# Side-chain changes in a minibinder against an actinomycete cupin

The starting design was an 85-residue minibinder that met its target, a quercetin dioxygenase-like cupin family protein from Actinomycetes, through several strands, adjoining loops and two helices. All structures and binding effects described here were inferred by computation, not observed experimentally.

Target sequence: MPEIPKLTHVVIDTVETSDIAPGIVRRGLPGGALAARAFDFAPGTTWPEPDHHATDELIYVAEGELLDNGQTFPAGSFLHYHPGSVHQPGTRTGTRILVFSLPHPTPAT

Starting design: DDFELIEEEGDFEDVDLEEFDQDFNFRYDERRNIVILTFYQKGKRYRLVFRPRRRGLSLEEAYRRYQEVHERARRIIRRALRRRR

Binder E19, Q22 and D23 gathered around target R26 and R37, while binder strand 2 ran past target D51, H52 and A54. Binder Y40 lay against target I20, P48 and E49, and binder R45 and R47 formed salt bridges with that glutamate. The backbone of binder K42 and G43 hydrogen-bonded to that of target D19, and helix 2 rested on target A54, T55 and H104.

Each design was made from, and compared with, the best one so far, called the template. All changes refer to binder positions.

## 1. Y40F/Q67E

Y40F/Q67E ranked higher than the starting design and became the template. Removing the hydroxyl at position 40 cost a hydrogen bond to target E49, but the ring stayed against target I20, P48 and E49. On helix 2, E67 only grazed target P105. Binder E19 also lost its salt bridge to target R26, and binder Y66 its contact with target T55, so the contacts did not explain the gain.

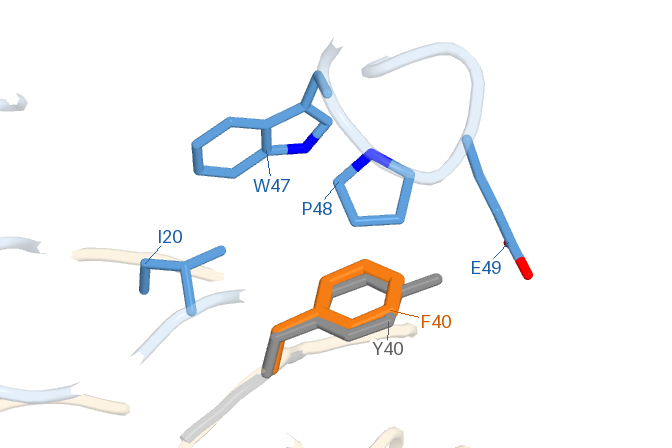
Close-up of Y40F, with the old side chain in gray, the new one in orange and target I20, W47, P48 and E49 in blue. Dashes in these pictures mark polar contacts in a single prediction; the discussion ignores those that don't recur across predictions.

## 2. Q22S/R27Y

Q22S/R27Y came out behind in the prediction. Serine in helix 1 preserved the hydrogen bonds to target R26 and R37 but no longer reached target A35. Tyrosine in strand 2 leaned on target H52, as arginine had. The lost packing was a plausible cause, although neither change was tested alone.

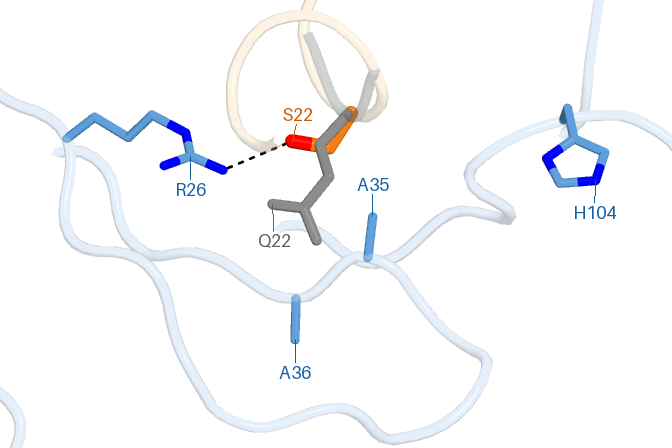
Q22S beside target R26, A35, A36 and H104.

## 3. R45A/R47Y/Y63L/R74K

With R45A/R47Y/Y63L/R74K, the design ranked far lower and could not be placed reliably on the target. In the template, both strand 4 arginines paired with target E49, binder Y63 touched target A54, and binder R74 had no consistent partner. Removing the positive charges around the glutamate may have done the most harm.

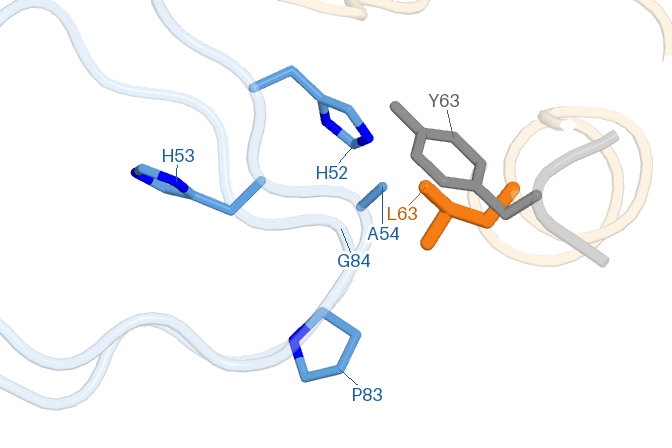
Y63L with target H52, H53, A54, P83 and G84.

## 4. D23F

D23F alone produced a far poorer predicted binder, with no dependable bound arrangement. The loop aspartate had formed salt bridges with target R26 and R37. Phenylalanine is bulkier and cannot balance their charge, which suggested that this basic patch called for a small acidic partner.

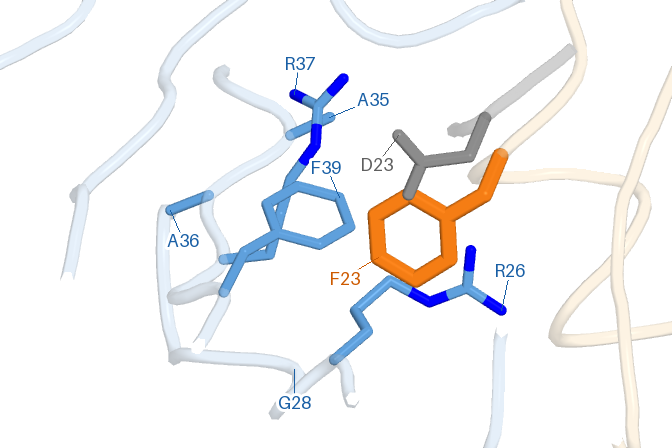
D23F among target R26, A35, R37 and F39.

## 5. N25D/F26W/F40Y/E71M

N25D/F26W/F40Y/E71M ranked far worse, and its placement was uncertain. Binder N25 had hydrogen-bonded to target D51, so an aspartate there may have been repelled. Tryptophan added bulk where binder F26 had only brushed target H52 and A54. F40Y restored a starting residue, and position 71 had lacked a stable contact.

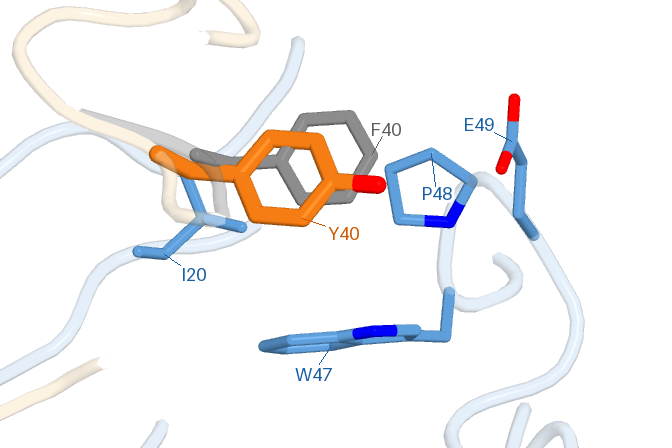
F40Y against target I20, W47, P48 and E49.

## 6. N25S

The single change N25S came out ahead in the prediction and was carried forward. Serine in strand 2 kept the contact with target D51 and the hydrogen bond to the backbone of target H52. It gave up asparagine's hydrogen bond to the former and packing against the latter. A smaller neutral side chain may simply have fitted more easily beside this target strand.

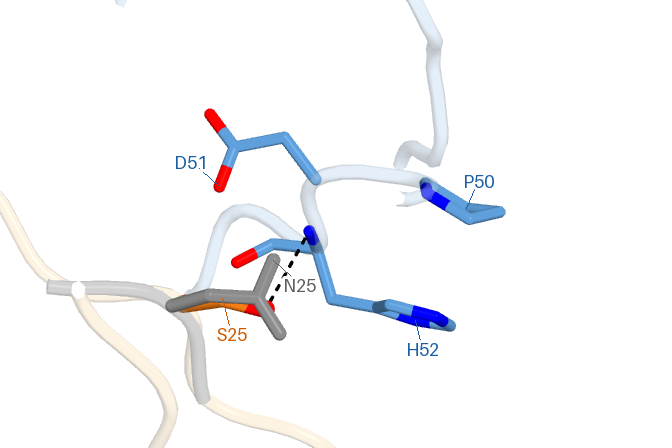
N25S next to target P50, D51 and H52.

## 7. S25N/E67A

S25N/E67A ranked lower than the new template. Asparagine recovered its hydrogen bond to target D51, but the backbone hydrogen bond between binder F26 and target H52 disappeared. Alanine at 67 still met target P105 and added target P107, while binder Y66 also reached target P105. The extra proline contacts evidently did not offset the cost of the pair.

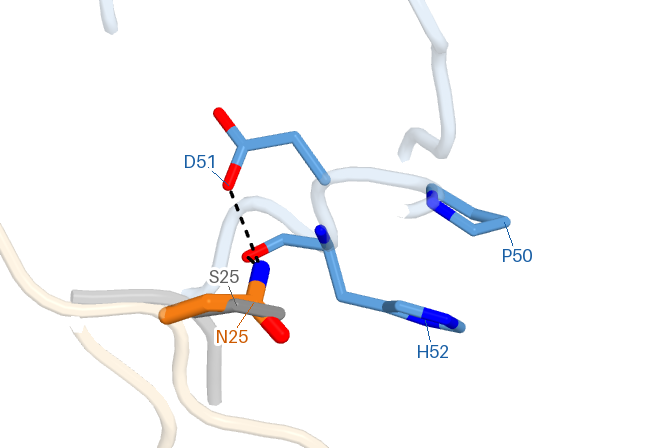
S25N alongside target P50, D51 and H52.

## 8. K42R/K44Y/Y66F/R74Y

K42R/K44Y/Y66F/R74Y gave a poorer predicted binder. Binder R42 kept the backbone bond to target D19, and binder F66 retained the tyrosine's packing. Position 44 lost a faint contact with target I20, whereas position 74 gained target T106 and P107. Binder D23 now lay near the like-charged target E57, a possible penalty that could not be traced to any one change.

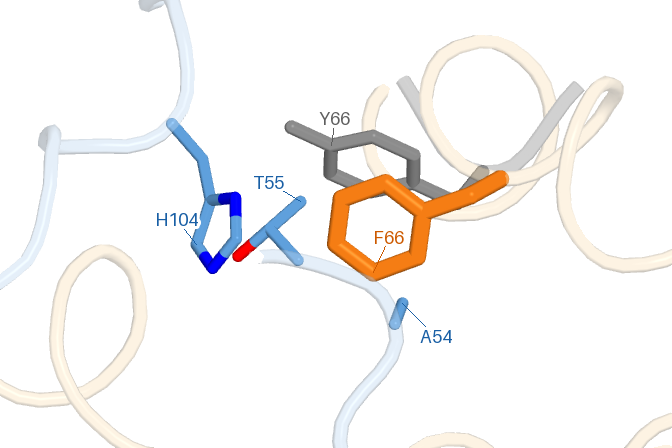
Y66F with target A54, T55 and H104.

## 9. F40W/H70K

The design carrying F40W/H70K came out far behind in the prediction, without a trustworthy model of the complex. Tryptophan may have been too large for the site formed by target I20, P48 and E49. Alternatively, a flexible, charged lysine may have been a poor substitute for the histidine ring that had rested on target H104.

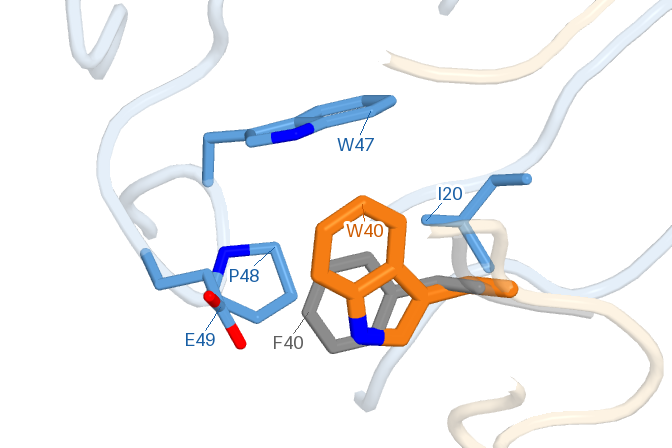
F40W facing target I20, W47, P48 and E49.

## 10. Q22D/F24V/R45Q/E71I

Q22D/F24V/R45Q/E71I ranked worse. Aspartate at 22 formed a salt bridge with target R26, and isoleucine at 71 added contact with target P105. However, valine at 24 lost the phenylalanine's packing against target H104, and glutamine at 45 could not keep the salt bridge to target E49. As in design 3, losing that charge may have mattered.

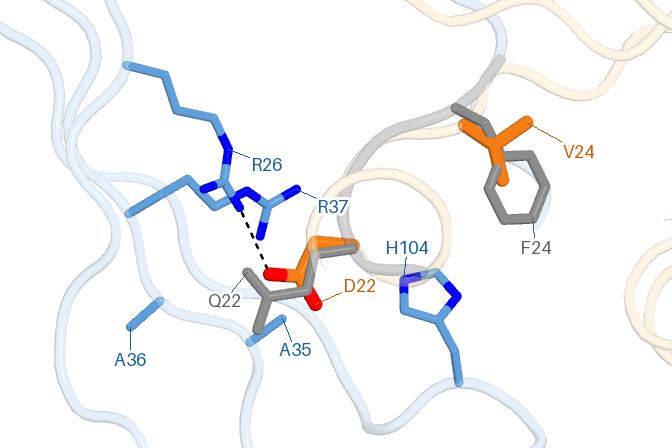
Q22D and F24V with target R26, A35, R37 and H104.

## 11. F40L/G43A/Y63R/E67Q

After F40L/G43A/Y63R/E67Q, the design ranked lower. Leucine at 40 exchanged contact with target E49 for target W47. Alanine at 43 lost the backbone hydrogen bond to target D19, perhaps because the loop needed a conformation that glycine adopts more readily. Arginine at 63 left target A54, while glutamine at 67 stayed on target P105.

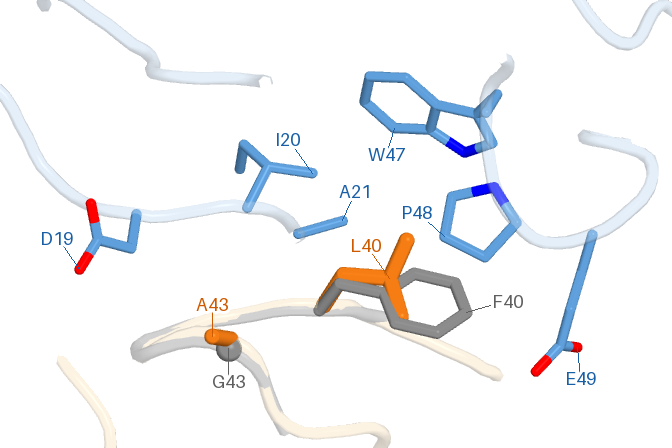
F40L and G43A near target D19, I20, W47, P48 and E49.

## 12. L5F/S25N/K42R/V49I

L5F/S25N/K42R/V49I was a poorer predicted binder than the template. Positions 5 and 49 made no lasting target contact, and position 42 kept its backbone bond. As in design 7, the return of asparagine coincided with loss of the backbone bond between binder F26 and target H52. Binder E71 also lost contact with target P107.

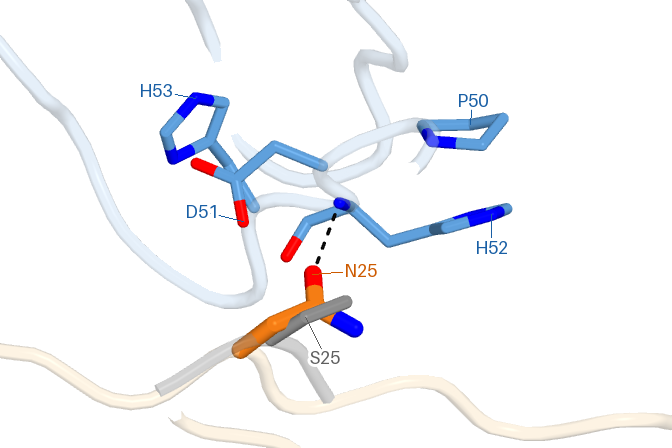
S25N with target P50, D51, H52 and H53.

## 13. F24V/L59Q/R64A/Y66H

F24V/L59Q/R64A/Y66H ranked better and became the template. Valine at 24 and histidine at 66 both gave up close packing against target H104, although the latter stayed on target A54 and T55. Meanwhile, binder D21 gained a backbone-to-backbone hydrogen bond with target H104. The smaller side chains may have let this target loop settle against helix 1. Positions 59 and 64 had no regular target partner, but an indirect contribution could not be excluded.

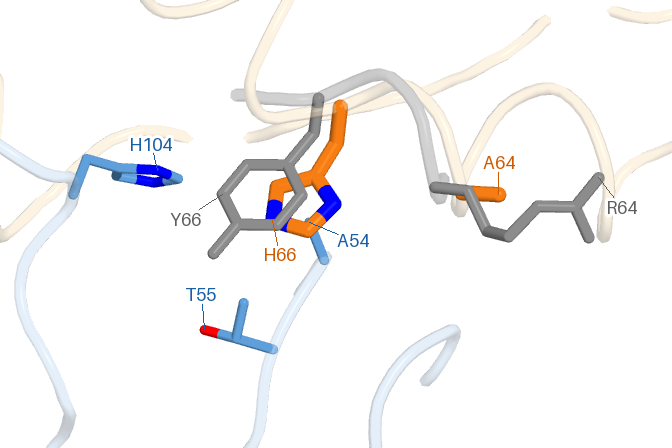
Y66H and R64A with target A54, T55 and H104.

## 14. D21Q/S25K/F26Q/R78D

In the prediction, D21Q/S25K/F26Q/R78D came out behind. Lysine at 25 formed salt bridges with target D51 and E57 but also approached the positive target R37. Glutamine at 21 lost the hydrogen bonds to target H104 and T106, and glutamine at 26 lost the backbone bond to target H52 and the packing against target A54. These costs probably outweighed the new charge pairs. Position 78 remained outside the interface.

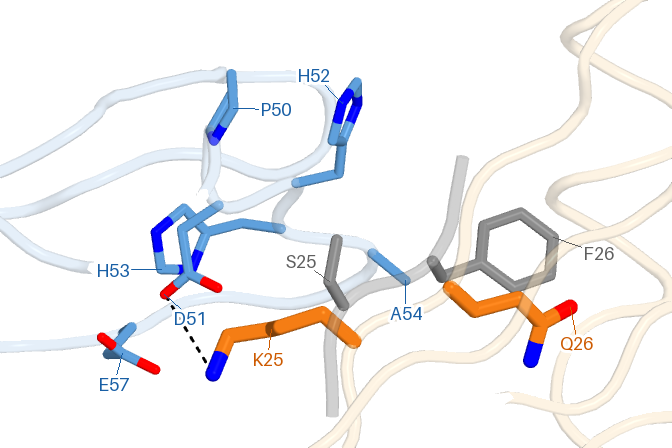
S25K and F26Q beside target D51, H52, A54 and E57.

## 15. S25N

On its own, S25N ranked worse. Asparagine again hydrogen-bonded to target D51 and lay against target H52, so the contacts alone did not account for the drop. Together with design 6, this isolated a predicted preference for serine in two different backgrounds.

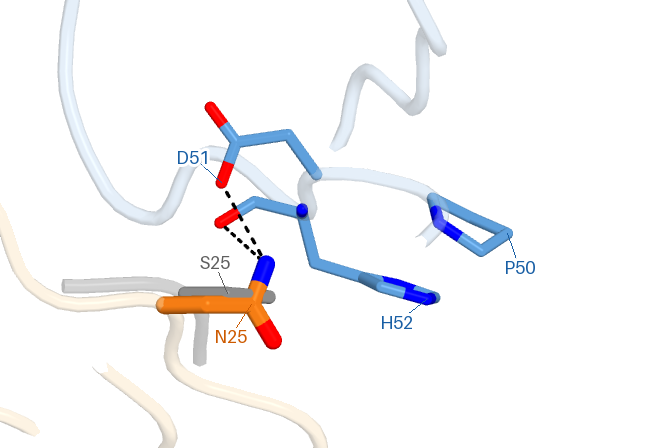
S25N shown with target P50, D51 and H52.

## 16. S25N/K44R/P52A/E67A

S25N/K44R/P52A/E67A ranked lower, leaving the template unchanged. Alanine at 67 lost the glutamate's hydrogen bond and packing with target H104 and only skimmed target P105. Position 44 still grazed target I20, and binder position 52 stayed out of contact. Both the disfavored asparagine and the looser hold on the target loop may have contributed.

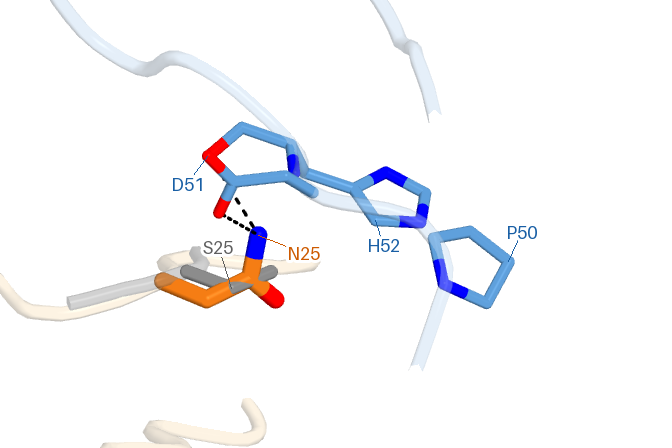
S25N near target P50, D51 and H52.

## Final design and target preferences

Design 13 was the best overall and ranked far higher than the start. It carried F24V/N25S/Y40F/L59Q/R64A/Y66H/Q67E, and its interface was predicted with confidence.

Final sequence: DDFELIEEEGDFEDVDLEEFDQDVSFRYDERRNIVILTFFQKGKRYRLVFRPRRRGLSQEEAYARHEEVHERARRIIRRALRRRR

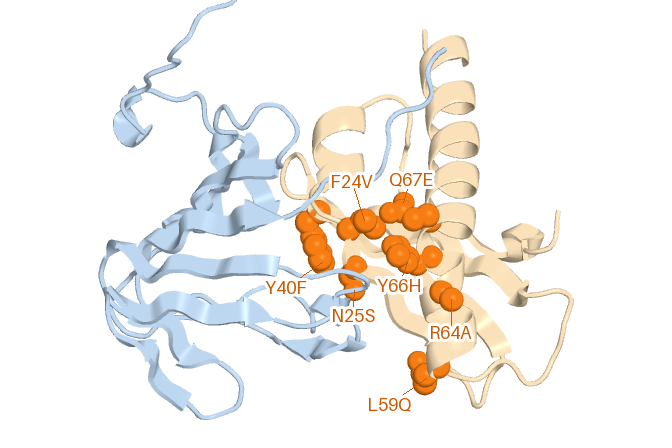
The final complex, with the target in pale blue, the binder in pale orange and side chains that differ from the start as orange spheres.

The predictions favored complementary charges: acidic binder E19 and especially D23 at the target's R26 and R37 patch, and basic binder R45 and R47 at target E49. They also favored a glutamine at binder position 22 that reached target A35, a small serine at 25, and a phenylalanine at 40 against target I20 and P48.

Backbone hydrogen bonds ran through the preferred interface, joining binder D21 to target H104, binder F26 to target H52, and binder K42 and G43 to target D19. Binder Y63 and H66 placed rings on target A54, while binder E67, H70 and R74 lined the target loop from H104 to P107. Smaller residues at binder positions 24 and 66 were favored only as part of a group.

The predictions argued most directly against phenylalanine at binder position 23 and asparagine at 25. Combined changes also cautioned against charge at 25, tryptophan at 40, and removing the glycine at 43 or the arginines at 45 and 47. Added contacts alone were no guarantee of a better predicted binder.